Client: The target is RsbW, a bacterial serine-protein kinase.
Target sequence: MVETKTSAKQITICSDISKIQSVRQAILAEMSDAGFDEESKMAVAVALDECLTNAIKHGNKNNRKLTVDINYKIAAGRVEISITDQGRGFNWRANKHLSGSEEFTGYEIGGRGLFMINNMMTSVDYNDAGNQVTIVKANSAE
Starting binder, a 93-residue minibinder: KEEYYEEIKELFEVIIKIVSKYGNENLADLLEYAKDFILKKIEKKENYEKALKELKLYKDYFLSRADLDEDDASLVERLFKEIEEVIEKLLKE

Consultant: All structures and binding outcomes discussed here are computed predictions, not experimental measurements.

Client: The first round makes three substitutions in helix 2 of the binder: N to M at position 26, D to Q at position 29 and Y to W at position 33. What do the old residues do?

Consultant: N26 packs against target I20 and hydrogen-bonds with the Q21 backbone, R24 and D49. D29 forms a salt bridge with target R24 and a hydrogen bond to Q25, while Y33 lies against L28, K41, M42 and A45. The triple change is strongly disfavored by the calculation, so the starting design remains the baseline. The model finds no dependable placement for the variant, so its new contacts can't be read. One likely factor is the loss of D29's negative charge beside R24, but the three changes can't be separated.

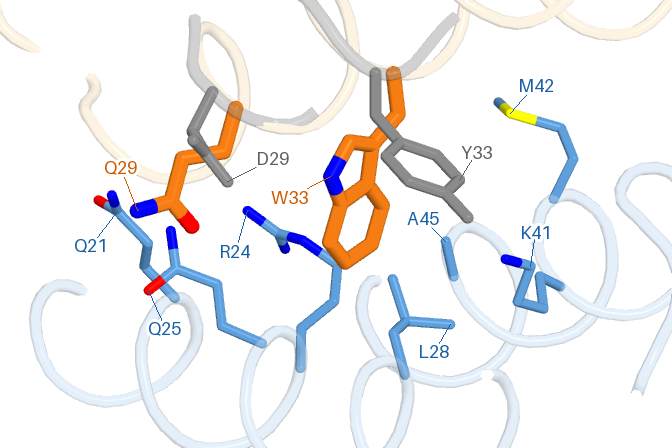
Y to W at position 33 and D to Q at position 29, with the old side chains gray, the new ones orange and target residues including Q21, R24, L28, M42 and A45 blue. Throughout, dashed lines are the polar contacts of just the one model drawn; the description keeps to bonds found in a majority of the models.

Client: Next, F to T at position 37, further along helix 2. F37 covers target E38, E39 and M42. Does T serve there?

Consultant: It is predicted to destabilize the complex by a wide margin, and the baseline stays. T37 makes only slight contact with M42. Nearby, K40 loses its salt bridge with target E38 and K41 loses its own with E39, although L30 gains packing on M42 and V46. The probable reason is size: T is too small to replace the broad aromatic ring.

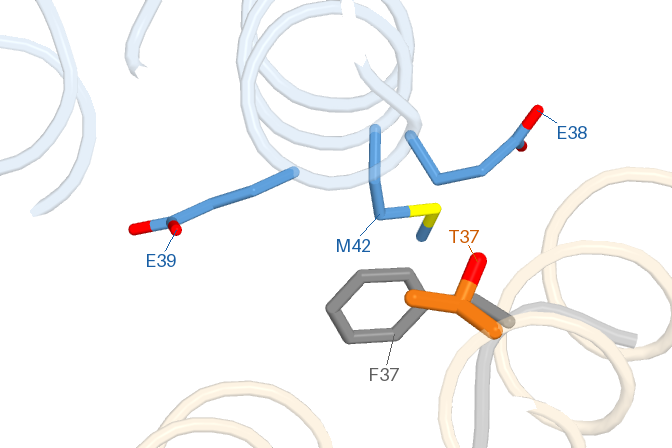
F to T at position 37, with target residues E38, E39 and M42.

Client: What about L to D at position 30? That puts an acid in the middle of helix 2.

Consultant: L30 packs against target R24, A45 and D49. With D there, the design ranks far lower, and the baseline is unchanged. No reliable pose emerges, so the reason has to come from the old surroundings: D gives up a greasy side chain and brings a negative charge towards D49, which is also negative.

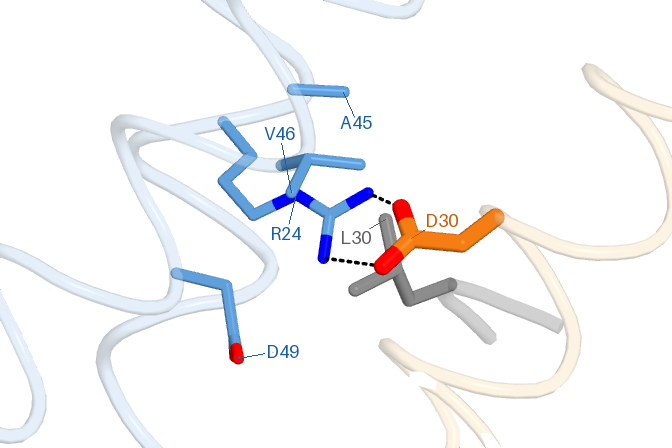
L to D at position 30, with target residues R24, A45, V46 and D49.

Client: The next round combines N to Y at position 26, A to T at position 34 and Y to I at position 58. The first two are in helix 2 and the third is in helix 3.

Consultant: N26 has the contacts already described, A34 touches target M42, and Y58 packs on M42 and V46. Together the substitutions are expected to hurt badly, and the baseline stands. Y26 packs on I17 and I20 and keeps its backbone hydrogen bond to R24, but the side-chain hydrogen bonds are gone. T34 still meets M42, while I58 only grazes M116. Lost polar contacts at 26 and lost packing at 58 may both contribute; this round can't divide the blame.

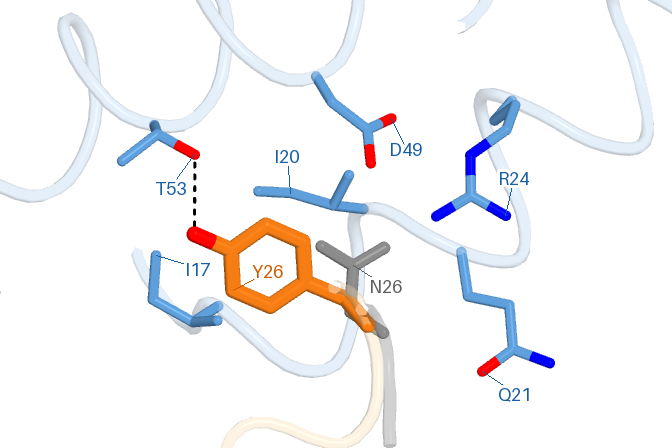
N to Y at position 26, with target residues I17, I20, Q21, R24, D49 and T53.

Client: Then K to Y at position 41, near the end of helix 2. K41 packs on target E39 and forms a salt bridge with it. Does the charge matter?

Consultant: The calculation sees little difference, so the baseline is kept. Y41 makes a hydrogen bond to E39, which probably makes up for much of the lost charge pairing. Elsewhere, Y58 no longer packs on V46.

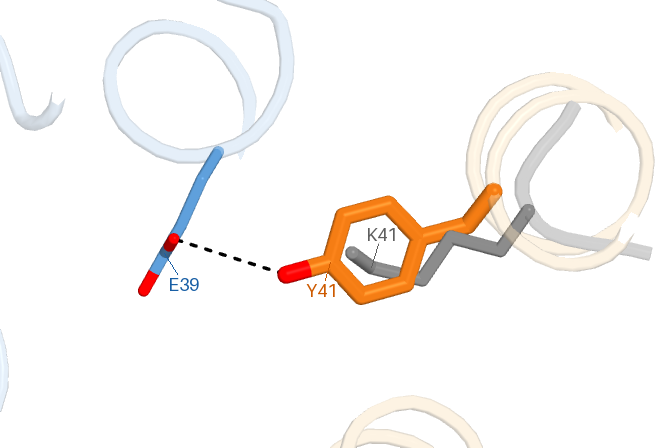
K to Y at position 41, with target residue E39.

Client: S to K at position 64, in helix 3, comes next. What is S64 doing?

Consultant: It has no steady contact with the target. K64 is predicted to boost binding, and this design becomes the new baseline. The contacts don't readily explain the gain: K64 only brushes target R112 and G113, and K40 loses its salt bridge with E38. An added positive charge may suit the target's acidic residues in general, but that is a tentative reading.

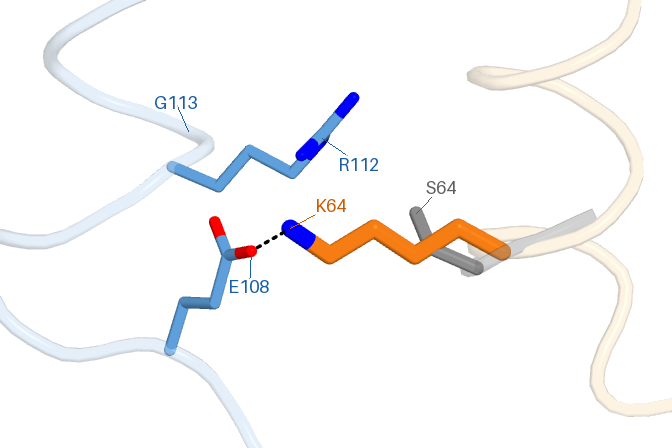
S to K at position 64, with target residues E108, R112 and G113.

Client: On that baseline, the next round takes N to Y at position 26, Y to N at position 61 and R to Y at position 65. What is at stake in helix 3?

Consultant: A good deal. Y61 packs on target V46, D49, E50 and M116, with hydrogen bonds to D49 and the E50 backbone. R65 pairs with the acids D49 and E50 and packs on T53. The combination is predicted to diminish binding severely, so the baseline holds. No trustworthy pose remains to show new contacts. Removing R65's positive charge beside two acids is a plausible cost, though its share is unknown.

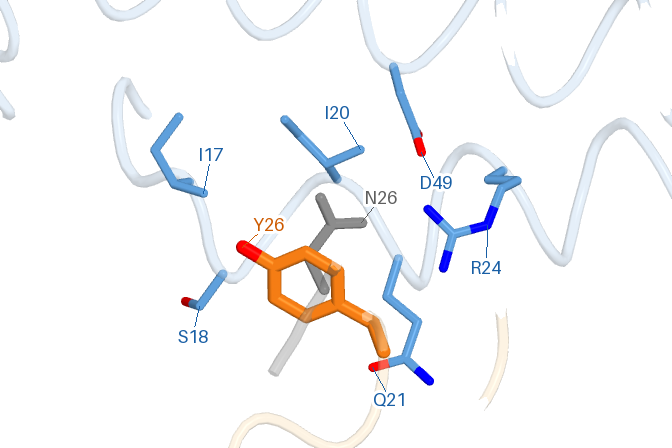
N to Y at position 26, with target residues I17, S18, I20, Q21, R24 and D49.

Client: Now position 26 by itself: N to W. N26 still packs on I20 and bonds to Q21, R24 and D49. Could a large ring do more?

Consultant: This substitution ranks far lower, and the baseline is retained. W26 does pack on target I17, I20 and D49, but every hydrogen bond N26 made is missing. Y61 also loses its hydrogen bond to D49 and its packing there. The inference is that extra greasy surface doesn't repay the lost polar contacts.

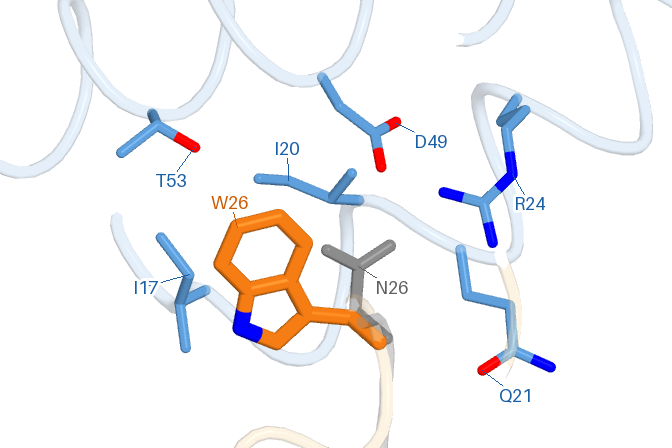
N to W at position 26, with target residues I17, I20, Q21, R24, D49 and T53.

Client: The next three go together: D to N at position 36 in helix 2, plus K to R at position 50 and E to Q at position 54 in helix 3.

Consultant: D36 has no steady target contact. K50 forms a salt bridge with target E39, whereas E54 places a second negative charge near that same E39. The set is favored by the calculation and becomes the new baseline. N36 still touches nothing steadily, and R50 keeps the salt bridge. Q54 now packs on E39 and hydrogen-bonds to it. Relief of the charge clash at 54 is the likeliest reason, but no variant tests it alone.

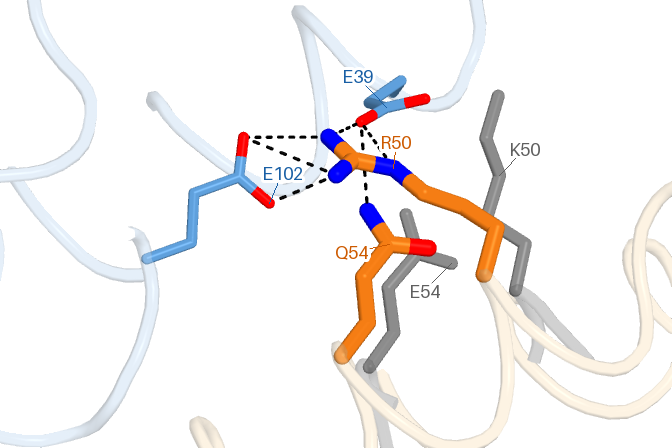
K to R at position 50 and E to Q at position 54, with target residues E39 and E102.

Client: With R50 now in the baseline, the following round tries R to Q at position 50. Does the salt bridge with E39 need to stay?

Consultant: Apparently not: the two designs rank about level, and the baseline is left as it is. Q50 hydrogen-bonds to E39, a polar contact that may stand in for the charged one. Some packing disappears elsewhere, K40 on E38 and Y58 on V46.

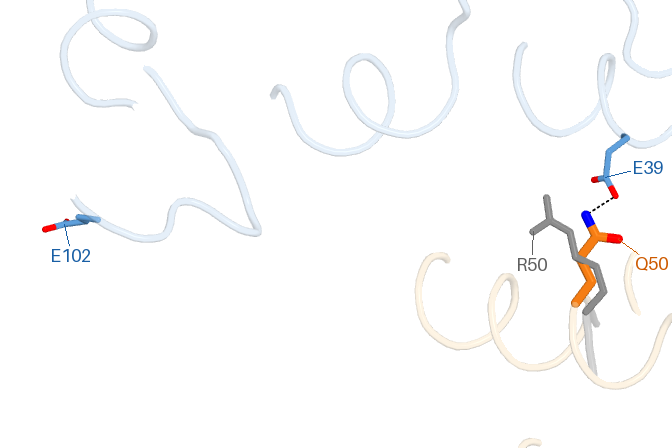
R to Q at position 50, with target residues E39 and E102.

Client: Another triple: N to S at position 26, Y to V at position 33 and D to M at position 60.

Consultant: N26 has its usual packing and hydrogen bonds, Y33 packs on target L28, M42 and A45, and D60 has no steady contact. The trio is predicted to weaken the complex greatly, and the baseline doesn't move. S26 still bonds to R24 but loses I20, Q21 and D49. V33 reaches only M42, and M60 finds nothing steady. Smaller side chains at 26 and 33 probably leave contacts unfilled, though the round can't weigh one against the other.

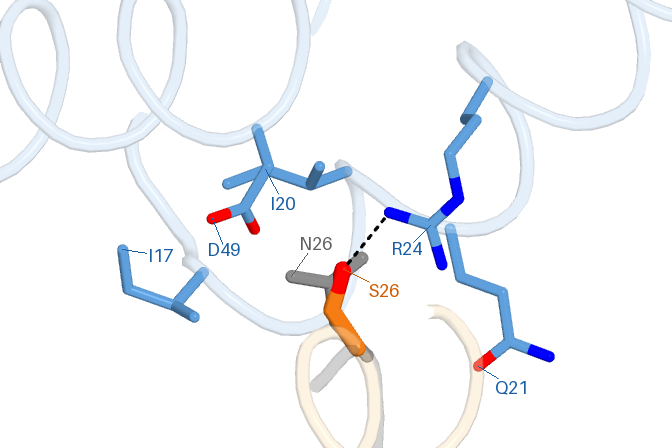
N to S at position 26, with target residues I17, I20, Q21, R24 and D49.

Client: N to S at position 26 returns, this time with L to I at position 30 and Y to F at position 58. The last two look conservative.

Consultant: L30 packs on target R24, A45 and D49, and Y58 on M42, V46 and M116. The group is expected to hurt binding heavily, and the baseline remains. S26 keeps only a hydrogen bond to R24, I30 drops A45, and F58 drops M116. D29 also stops packing on Q21, and Q54 loses its hydrogen bond to E39. The thinner polar network around 26 is a reasonable suspect, not a proven one.

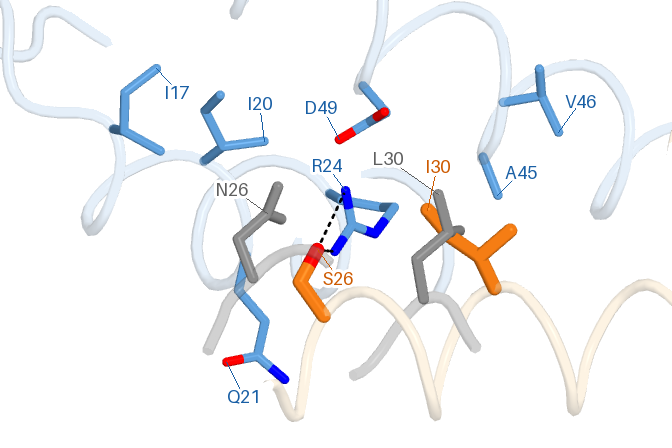
N to S at position 26 and L to I at position 30, with target residues I17, I20, Q21, R24, A45, V46 and D49.

Client: What does N to Y at position 26 do on its own, where N26 meets I20, Q21, R24 and D49?

Consultant: It is strongly disfavored, and the baseline stays put. No dependable pose appears, so the new contacts are unknown. This isolates the substitution: Y at 26 is enough to cause a large predicted loss without any partner. As with W, a bulky ring seems a poor replacement for a compact polar side chain.

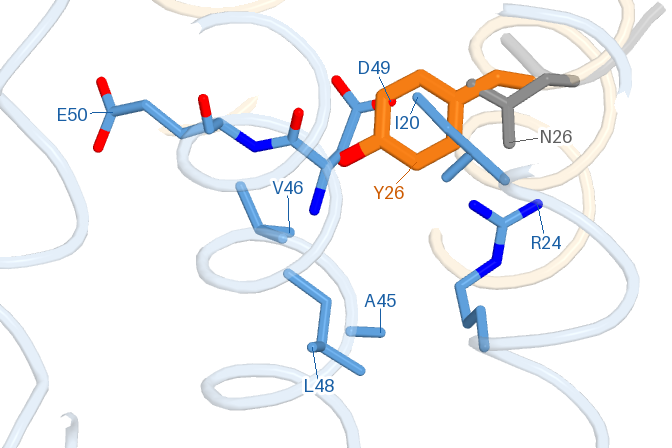
N to Y at position 26, laid onto the earlier design's pose, with target residues I20, R24, A45, V46, L48, D49 and E50.

Client: Back to position 41, with K to Q. K41 holds a salt bridge with target E39.

Consultant: Q41 ranks lower, a plain drop, and the baseline is kept. Q41 has only faint contact with E38 and none listed with E39. Unlike Y41, which keeps a hydrogen bond to E39, it seems to lose the link altogether. K64's salt bridge with E108 goes too, while R65 gains one with E50.

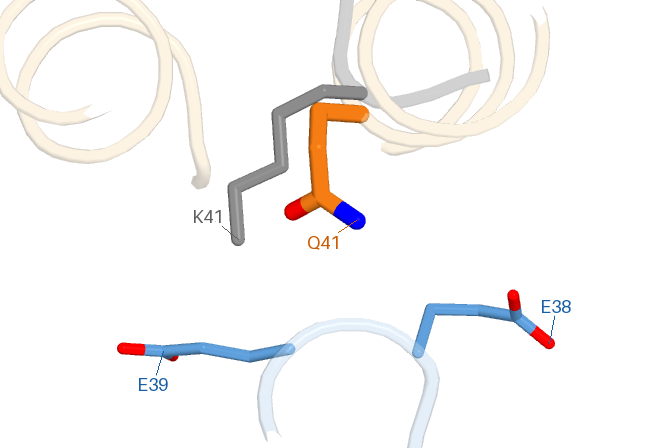
K to Q at position 41, with target residues E38 and E39.

Client: F to M at position 37 keeps a large, greasy side chain over E38, E39 and M42. Is that sufficient?

Consultant: The model predicts a less stable complex, by a clear amount, so the baseline is unchanged. M37 touches the same three residues, so its own contacts don't explain the drop. The loss of the aromatic ring is a possible cause, and it would fit T37 as well. Around it, Y33 loses its packing on M42 and A45, and N26 loses its bond to the Q21 backbone.

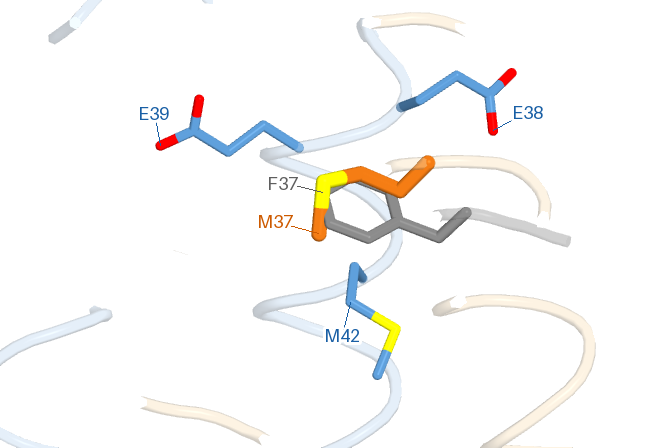
F to M at position 37, with target residues E38, E39 and M42.

Client: L to I at position 30 and Y to F at position 58 come back, now with I to L at position 87 in helix 4 and N26 left alone.

Consultant: L30 and Y58 have the contacts given before, and I87 has no steady one. The combination is predicted to diminish binding by a large amount, leaving the baseline in place. I30 packs only on target D49, F58 only on V46, and L87 on nothing steady. Reduced packing at 30 and 58 fits the result, but their shares stay mixed.

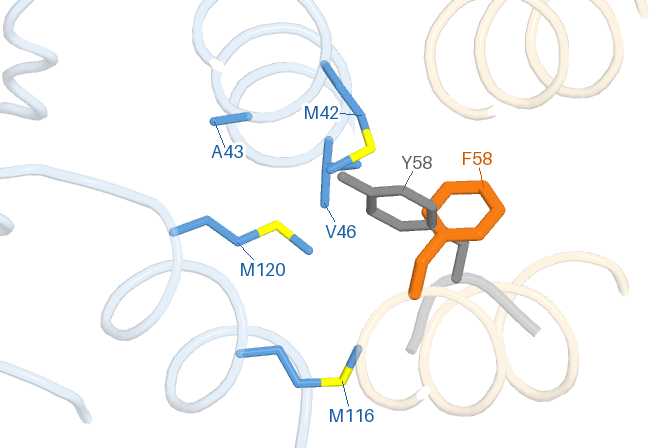
Y to F at position 58, with target residues M42, A43, V46, M116 and M120.

Client: And D to L at position 29, alone? D29 packs on target Q21 and forms a salt bridge with R24.

Consultant: That is expected to hurt a great deal, and the baseline is not replaced. No reliable pose is found. The simplest inference is that a greasy L can't pair with the positive charge of R24.

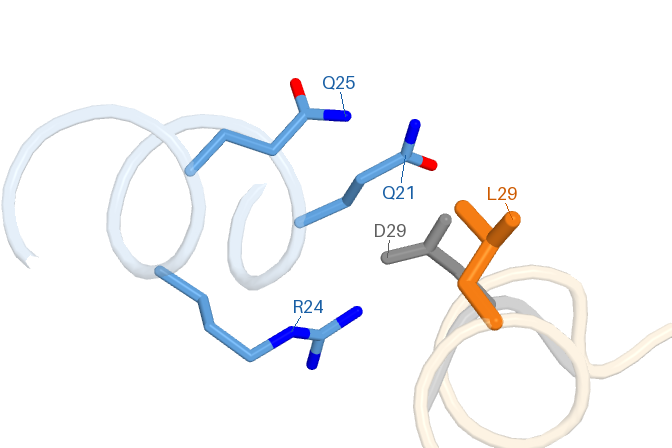
D to L at position 29, with target residues Q21, R24 and Q25.

Client: Which design stands at the end?

Consultant: The one carrying S to K at position 64, D to N at position 36, K to R at position 50 and E to Q at position 54. The calculation ranks it higher than the start.
Final binder: KEEYYEEIKELFEVIIKIVSKYGNENLADLLEYAKNFILKKIEKKENYERALKQLKLYKDYFLKRADLDEDDASLVERLFKEIEEVIEKLLKE

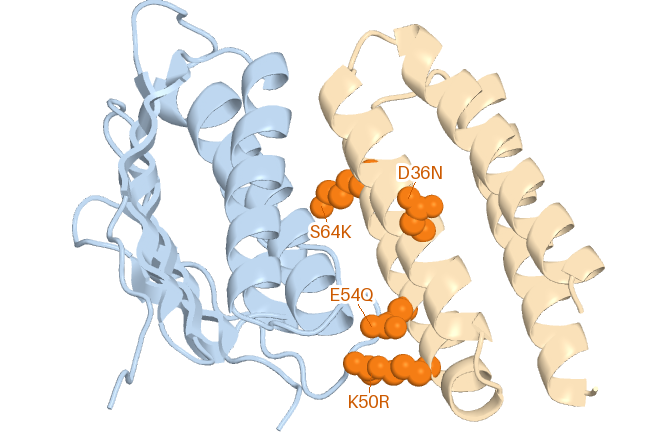
The whole final complex, with the target pale blue, the binder pale orange and the side chains that differ from the start shown as orange spheres.

Client: So what does this target want from a binder?

Consultant: The predictions favor a compact polar side chain at 26, where N reaches I20, Q21, R24 and D49. Y and W each fail there alone, and S fares badly in company. At 29 they favor an acid to pair with R24, and L is costly. At 30 they favor L: D is costly alone, and I appears only in losing combinations.

At 37, an aromatic F over E38, E39 and M42 ranks above both M and T. Facing E39, position 41 accepts K or Y but not Q, and position 50 accepts R or Q. At 54, a neutral Q looks better than an acid, although that gain came with other changes. K at 64 is predicted to help by itself, for reasons the contacts leave unclear.

Y33, Y58, Y61 and R65 all make substantial contacts, and each was replaced only in groups that ranked far lower. Keeping them is the cautious choice, not an isolated finding. Above all, the predictions favor avoiding bulky rings at 26, a greasy side chain at 29, and an acid at 30 near D49.